The difficulty with this site is that it is mostly a greasy β-strand edge, but not uniformly so. Leucines and an isoleucine need covering, while arginines, a glutamate, serines and an asparagine sit close by and penalize a binder that offers only hydrophobic surface. A good design has to pair with the strand's backbone, fill the greasy patches and still satisfy the polar groups.

The target is FlgA from Rhodobacterales, a protein that helps assemble the P ring of the bacterial flagellum. Everything below is modelled: the structures are predictions, and each effect on binding is a computed estimate, not a laboratory result.

Target sequence: MKLVLTFLMVLMAQSSWADTLVPVRTIRAKQIIYAEDLAYKSVEIAGAFSDPVDVVGQEARVSLYAGRPIRPGDIGPPAIVERNDLIMLRFRRGSLLILTEGRSLGRGSEGDIIRAMNLASRTTISGRISADGSIEVR

The binder is a 63-residue minibinder.

Starting sequence: DGKIYFIFEPKDLEEMRRDVRELFRGSNATEELAEKALKAYDEGNYEEFRRYLTEAFLLLFKQ

Backbone model:
Amino acid sequence: MKLVLTFLMVLMAQSSWADTLVPVRTIRAKQIIYAEDLAYKSVEIAGAFSDPVDVVGQEARVSLYAGRPIRPGDIGPPAIVERNDLIMLRFRRGSLLILTEGRSLGRGSEGDIIRAMNLASRTTISGRISADGSIEVR
Amino acid sequence: DGKIYFIFEPKDLEEMRRDVRELFRGSNATEELAEKALKAYDEGNYEEFRRYLTEAFLLLFKQ
């Protein structure tokens, strides 16, 4: 009887740690999520975030509403390139690096593929956003 | 206003020539401009070298 009660209490305690993170106020798209924006709700939602380390510092991809779960598709890395930004385009072949000015046609974070206008050739190209905000063209 | 910068870090002139030729390989027009650029470089005409490289680069992205 004593062993059975202890086993049941351990199982019940483990299930109570599955609380879900929710915003305490509306977080608009493109805004950064801060720890003070979040609270726990006593509900378990499959696929929703429950650990602040996975959410704090991320950017809202869509508006997040108070009391509603946050799901992986709702957040992502902060953008470092905005649409219409003047950015550097980098073309590398071996020991040759070609740098030219471009205008971003999209918004994105490091590692994203976006389109940009090559201002020298007036053509549209695609490339990957580098950490410094330049676009690496393949 | 759409400036183009060419930065070369080859170990020797043969590597530089190879990389220029490889970048512009694929059409007679860009290959011809690349050879004119390399000839201008060999002649010490660095203004013409840059001009031919610029023309070849702009042609790379036209259809």

In the starting model, binder strand 1 (residues 4 to 8) runs along target residues 96 to 100. Tyr5 and Ile7 pair backbone to backbone with target Leu99 and Leu97, and Glu9, just past the strand, does the same with Ser95. Helices 1 and 3 cover the rest. Each mutant is compared with the parent, meaning the best design so far, and replaces it only if predicted to be better.

### Mutant 1: residues 6, 8 and 15

The changes were p.Phe6Leu/p.Phe8Arg/p.Glu15Ile. On strand 1, Phe6 covered target Ile98 and Phe8 covered Leu96; Glu15, on helix 1, only grazed Ser95. Together the changes were predicted to weaken binding to the target severely, so the parent stayed. The model gave no reliable placement for the new side chains, so no contacts can be read. Losing two aromatics from a greasy strand, one of them to a charged arginine, is a plausible cause, but the three changes can't be separated.

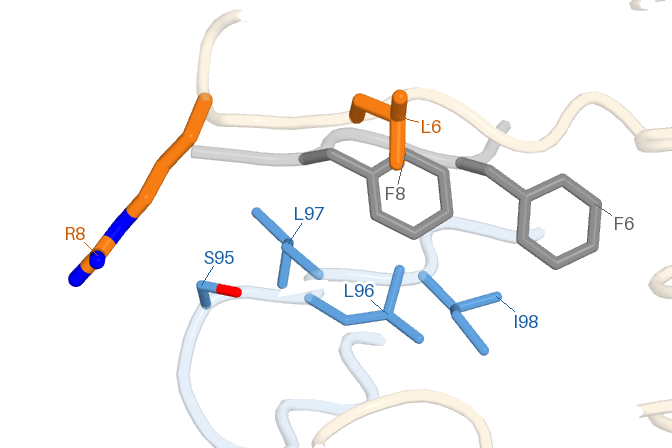
Close-up of p.Phe6Leu and p.Phe8Arg laid onto the earlier design's pose, with old side chains gray, new ones orange, and target residues Ser95, Leu96, Ile98 and their neighbor Leu97 blue. In every panel, a dashed line is a polar contact in that particular model; some don't hold up in repeat predictions, and the text doesn't count them.

### Mutant 2: residues 7, 15 and 61

Here p.Ile7Val/p.Glu15Ala/p.Phe61Gln came together. Ile7 packed against target Leu97 and Leu99, Glu15 made slight contact with Ser95, and Phe61 on helix 3 lay against Phe91 and Ile125. With these changes introduced, the predicted affinity of the binder for the target held steady, and the parent was kept. Val7 kept its backbone pairing but lost Leu99. Gln61 gave up Ile125, stayed on Phe91, and gained Ser121 plus a hydrogen bond to Asn118. That polar gain may have offset the lost greasy contact.

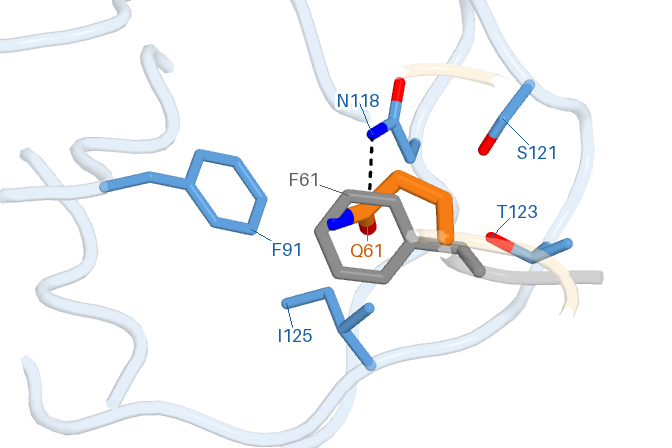
Close-up of p.Phe61Gln near target residues Phe91, Asn118, Ser121, Thr123 and Ile125.

### Mutant 3: residue 57

The single change was p.Phe57Tyr, on helix 3, where Phe57 packed against target Phe91, Ile98 and Thr100. With it in place, predicted binding rose clearly, and this mutant became the new parent. Tyr57 stayed on Ile98 and Thr100 and added hydrogen bonds to Thr100 and Asn118, though its contact with Phe91 dropped out. Binder Lys3 also shifted its backbone hydrogen bonding from Thr100 to Glu101. The likely reason is that tyrosine keeps the aromatic ring and adds a hydroxyl for the polar neighbors.

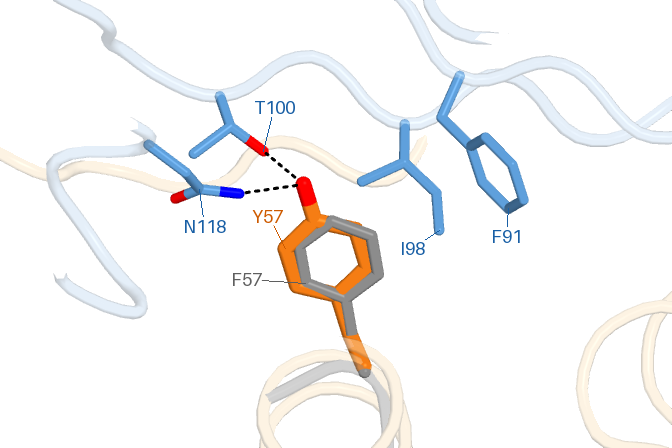
Close-up of p.Phe57Tyr with target residues Phe91, Ile98, Thr100 and Asn118.

### Mutant 4: residue 19

Next was p.Asp19Glu, on helix 1. Asp19 rested on target Gly94 and hydrogen-bonded to both the backbone and the side chain of Ser95. The change was predicted to weaken binding to the target drastically, leaving the parent in place. Glu19 kept both hydrogen bonds but lost Gly94, while binder Pro10 and Glu15 came off Ser95 and Leu23 came off Ile98. The charge was unchanged, so the extra length of glutamate probably disturbed a close fit.

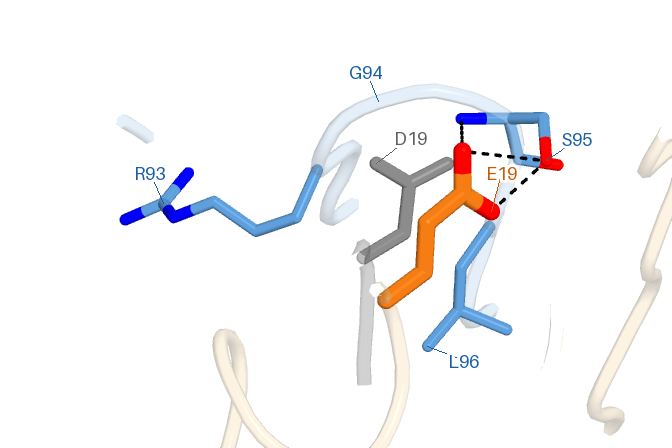
Close-up of p.Asp19Glu with target residues Arg93, Gly94, Ser95 and Leu96.

### Mutant 5: residue 58

This mutant carried p.Leu58Ile, on helix 3, where Leu58 packed against target Ala120 and Ser121. With the change introduced, the predicted affinity of the binder for the target stayed about the same, and the parent did not change. Ile58 kept Ser121 but not Ala120. Binder Lys62 picked up Ser121, while Phe61 lost Ser121 and Thr123. Leucine and isoleucine are similar in size and greasiness, which fits the small effect.

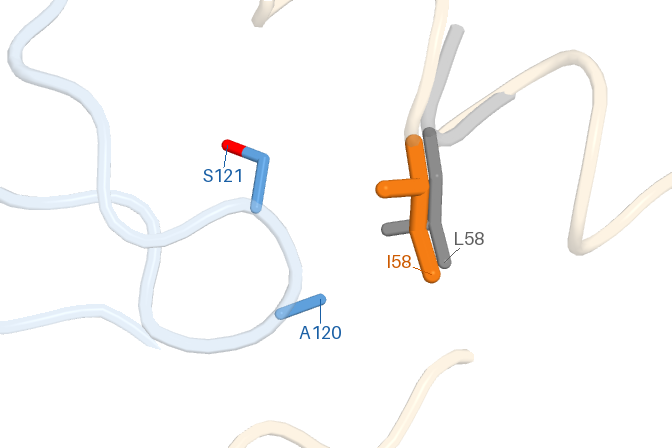
Close-up of p.Leu58Ile beside target residues Ala120 and Ser121.

### Mutant 6: residue 61

The change was p.Phe61Tyr. In the current parent, Phe61 packed against target Ser121, Thr123 and Ile125. With tyrosine in place, predicted binding fell steeply, and the parent was retained. Tyr61 held only Ile125, with no new hydrogen bond for its hydroxyl, and binder Leu23 lost Ile98. An unpaired polar group beside a greasy residue may have hurt, but the drop looks larger than these contacts explain.

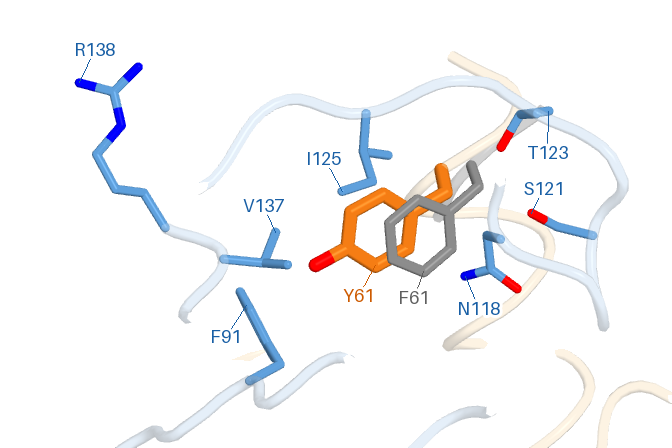
Close-up of p.Phe61Tyr, showing target residues including Phe91, Ser121, Thr123 and Ile125.

### Mutant 7: residues 3, 4 and 7

Three changes near the start of the chain were combined: p.Lys3Met/p.Ile4Phe/p.Ile7Leu. Lys3 contacted target Glu101 through its backbone and side chain, Ile4 packed against Ala120, and Ile7 paired with Leu97 and covered Leu97 and Leu99. The set was predicted to weaken binding to the target severely, so it was not carried forward. The new side chains had no dependable placement. Replacing a positive lysine next to Glu101 with neutral methionine could have contributed, but nothing here isolates it.

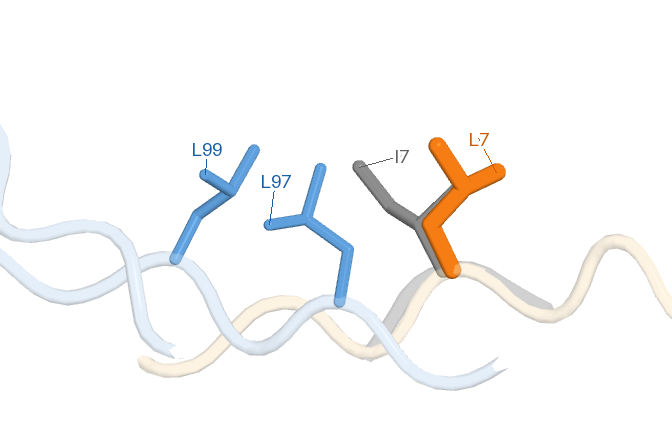
Close-up of p.Ile7Leu with target residues Leu97 and Leu99.

### Mutant 8: residues 6, 7 and 61

This one combined p.Phe6Met/p.Ile7Leu/p.Phe61Arg. Phe6 covered target Ile98, Ile7 covered Leu97 and Leu99, and Phe61 lay on Ser121, Thr123 and Ile125. With all three introduced, the predicted affinity of the binder for the target fell sharply, and the parent stood. Met6 kept Ile98, but Leu7 lost Leu99. Arg61 reached Phe91 and hydrogen-bonded to the backbone of Arg138, while the binder's own backbone there bonded to Thr123. Elsewhere, Leu23 lost Ile98 and Tyr57 lost its packing on Thr100. Placing one arginine near another may have cost something through charge repulsion.

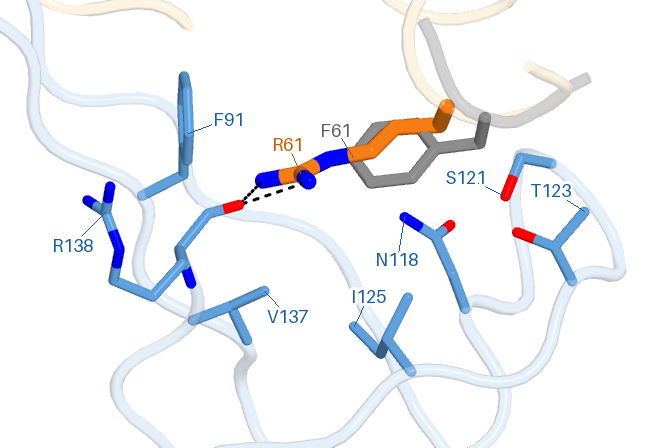
Close-up of p.Phe61Arg, showing target residues including Phe91, Ser121, Thr123 and Arg138.

### Mutant 9: residues 5, 10 and 58

The changes were p.Tyr5Phe/p.Pro10His/p.Leu58Phe. Tyr5 packed against target Met88 and Leu99 and paired with the Leu99 backbone, Pro10 sat on Ser95, and Leu58 touched Ala120 and Ser121. With them in place, predicted binding fell, and the parent remained. Phe5 and Phe58 kept every listed contact, His10 held Ser95 only loosely, and binder Glu9 gained a salt bridge to Arg92. These contacts don't really explain the loss.

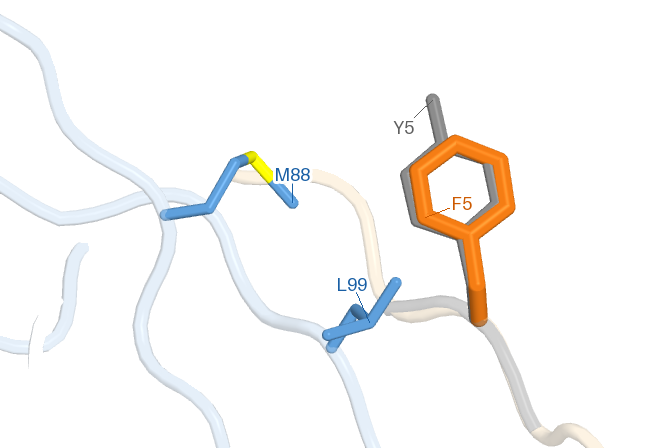
Close-up of p.Tyr5Phe with target residues Met88 and Leu99.

### Mutant 10: residue 7

Only p.Ile7Thr was made. Ile7, mid-strand, paired with the target's Leu97 backbone and packed against Leu97 and Leu99. The change was predicted to weaken binding to the target, and the parent was kept. Thr7 preserved the backbone pairing but lost both leucine contacts, and binder Glu15 let go of Ser95. A smaller, more polar side chain is probably a poor cover for two leucines.

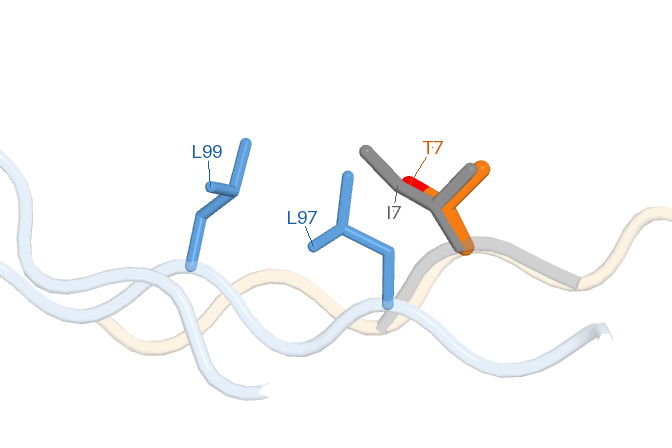
Close-up of p.Ile7Thr with target residues Leu97 and Leu99.

### Mutant 11: residues 2, 15 and 23

This mutant held p.Gly2Ala/p.Glu15His/p.Leu23Tyr. Gly2 hydrogen-bonded through its backbone to target Glu101, Glu15 packed against Ser95, and Leu23 on helix 1 covered Arg93, Leu96 and Ile98. With the trio introduced, the predicted affinity of the binder for the target fell, so the parent continued. Tyr23 kept its contacts and added Phe91, but Ala2 swapped its hydrogen bond for packing on Leu119 and Ala120, His15 had no steady contact, and Lys3 no longer packed on Glu101. Weaker contact with acidic Glu101 may have outweighed the gain at 23.

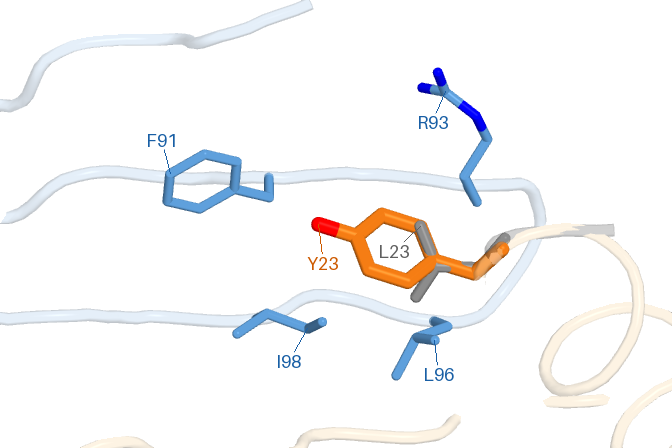
Close-up of p.Leu23Tyr with target residues Phe91, Arg93, Leu96 and Ile98.

### Mutant 12: residue 20

The change was p.Val20Asp, on helix 1, where Val20 came only marginally close to target Leu96. With aspartate in place, predicted binding fell dramatically, and the parent stayed. Asp20 had no steady target contact, Pro10 and Glu15 came off Ser95, and Phe61 lost Thr123. A negative charge is a poor substitute for a greasy side chain near a leucine, though so slight a contact cannot by itself account for so large a loss.

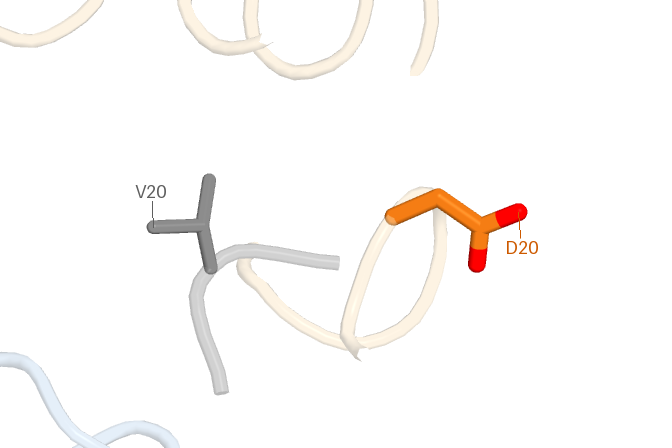
Close-up of p.Val20Asp, with the old binder laid onto the new pose and no target residue near enough to be drawn.

### Mutant 13: residues 23, 58 and 61

Three helix changes came together: p.Leu23Phe/p.Leu58Ile/p.Phe61Gln. Leu23 covered target Arg93, Leu96 and Ile98, Leu58 packed against Ala120 and Ser121, and Phe61 lay on Ser121, Thr123 and Ile125. The combination was predicted to strengthen binding to the target clearly, and all three changes joined p.Phe57Tyr in the new parent. Phe23 kept its contacts and added Phe91, Ile58 touched its residues only lightly, and Gln61 exchanged Thr123 and Ile125 for Phe91. The added aromatic contact at Phe91 is a likely contributor. p.Leu58Ile alone had been neutral, but neither of the other two was tested by itself.

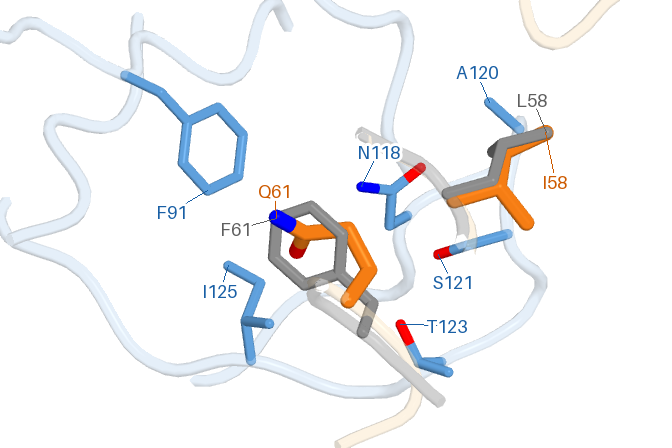
Close-up of p.Leu58Ile and p.Phe61Gln, with target residues including Phe91, Ala120 and Ser121.

### Mutant 14: residue 10

The change was p.Pro10Ala, in the loop after strand 1, where Pro10 packed against target Ser95. With it introduced, the predicted affinity of the binder for the target was essentially level, and the parent was kept. Ala10 held Ser95 only weakly, Glu15 lost Ser95, and Glu22 lost Arg93. Against that, Glu9 formed a salt bridge with Arg92 and Gln61 a hydrogen bond with Asn118. The new polar contacts may have balanced the losses.

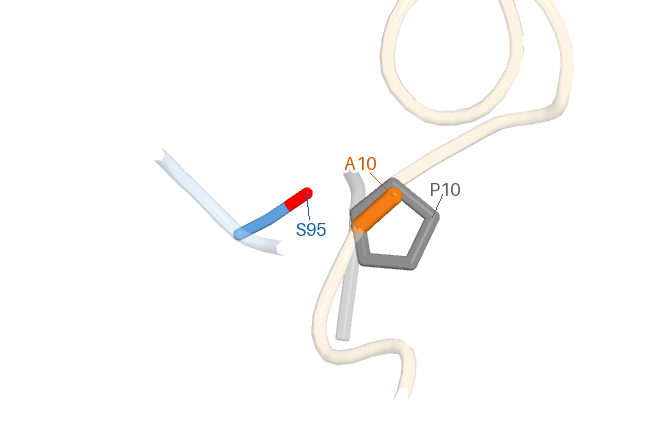
Close-up of p.Pro10Ala beside target residue Ser95.

### Mutant 15: residues 4, 5 and 57

The set was p.Ile4Val/p.Tyr5Glu/p.Tyr57Phe. Ile4 packed against target Ala120, Tyr5 against Met88 and Leu99, and Tyr57 against Phe91, Ile98 and Thr100, with hydrogen bonds to Thr100 and Asn118. With the set in place, predicted binding stayed about level, so the parent held. Val4 made only light contacts, Glu5 lost Met88 but kept its backbone pairing, and Phe57 kept its packing without the hydrogen bonds. Lys3 moved its backbone hydrogen bond from Glu101 to Thr100, and Gly2 lost its own. A new salt bridge from Glu22 to Arg93 may have made up some of the difference.

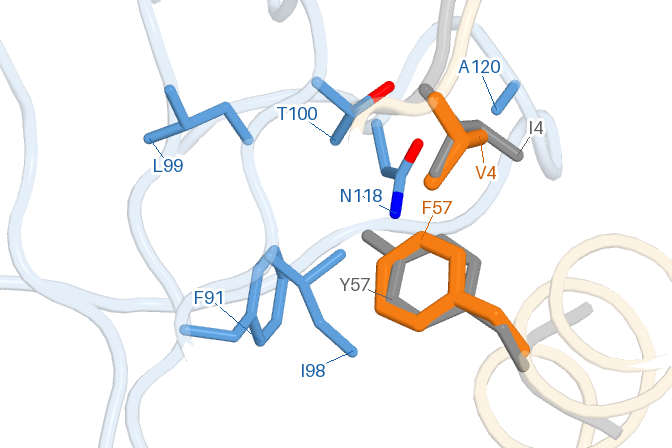
Close-up of p.Ile4Val and p.Tyr57Phe, with target residues including Ile98, Thr100, Asn118 and Ala120.

### Mutant 16: residues 4, 5 and 23

The changes were p.Ile4Leu/p.Tyr5Trp/p.Phe23Gly. Ile4 packed against target Ala120, Tyr5 against Met88 and Leu99, and Phe23 against Phe91, Arg93, Leu96 and Ile98. Together they were predicted to weaken binding to the target, and the parent was unchanged. Leu4 moved to Thr100 and Trp5 added Glu101, but Gly23 barely met Phe91 and Arg93. Glycine has no side chain to cover that greasy patch, which is the likeliest reason, though the trio was not split.

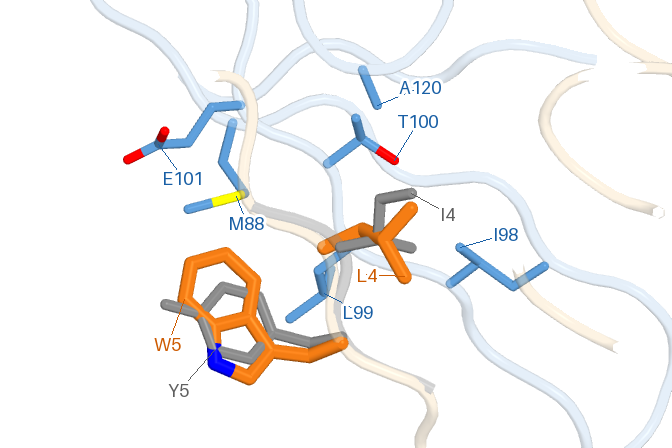
Close-up of p.Ile4Leu and p.Tyr5Trp, with target residues including Met88, Leu99, Thr100, Glu101 and Ala120.

### The best design and what the site wants

The best design is mutant 13, which carries p.Leu23Phe/p.Phe57Tyr/p.Leu58Ile/p.Phe61Gln relative to the start. Its predicted binding is far stronger than the starting design's.

Final sequence: DGKIYFIFEPKDLEEMRRDVREFFRGSNATEELAEKALKAYDEGNYEEFRRYLTEAYILLQKQ

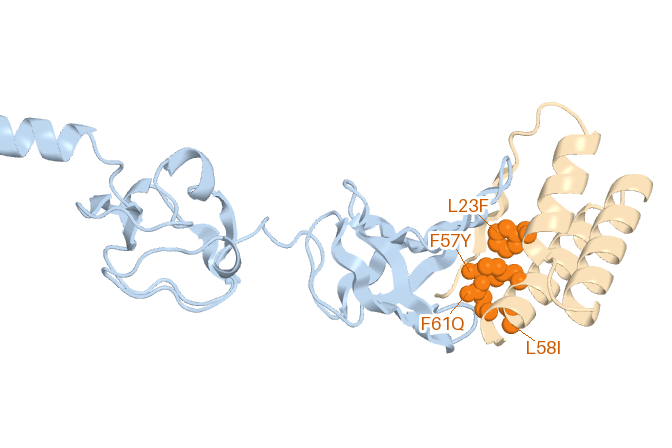
The whole final complex, with the target pale blue, the binder pale orange, and the side chains that differ from the start shown as orange spheres.

The predictions favor a binder strand that pairs with the target backbone at Ser95, Leu97 and Leu99 and presents greasy side chains. Residue 7 is the clearest case: isoleucine suits it, threonine alone cost binding, valine was tolerated within a neutral trio, and leucine appeared only in two failing sets. Phe6 and Phe8 cover Ile98 and Leu96, but their replacements were never tested singly.

On helix 1, the predictions favor aspartate at 19, where even glutamate was costly, and no negative charge at 20. At 23 they lean toward phenylalanine, which reaches Phe91, Leu96 and Ile98; tyrosine and glycine there were seen only in losing trios.

On helix 3, position 57 wants an aromatic ring, and tyrosine's hydroxyl helped when tested alone, although phenylalanine later passed in a neutral set. Position 61 accepted glutamine in both sets that carried it, while tyrosine alone did badly and arginine came with a heavy loss. Leucine and isoleucine were interchangeable at 58, as were proline and alanine at 10.

In short, the predictions favor covering the leucines and Ile98 with greasy or aromatic side chains, offering polar groups to Ser95, Thr100 and Asn118, and avoiding charges beside the greasy strand or longer side chains where the fit is already close.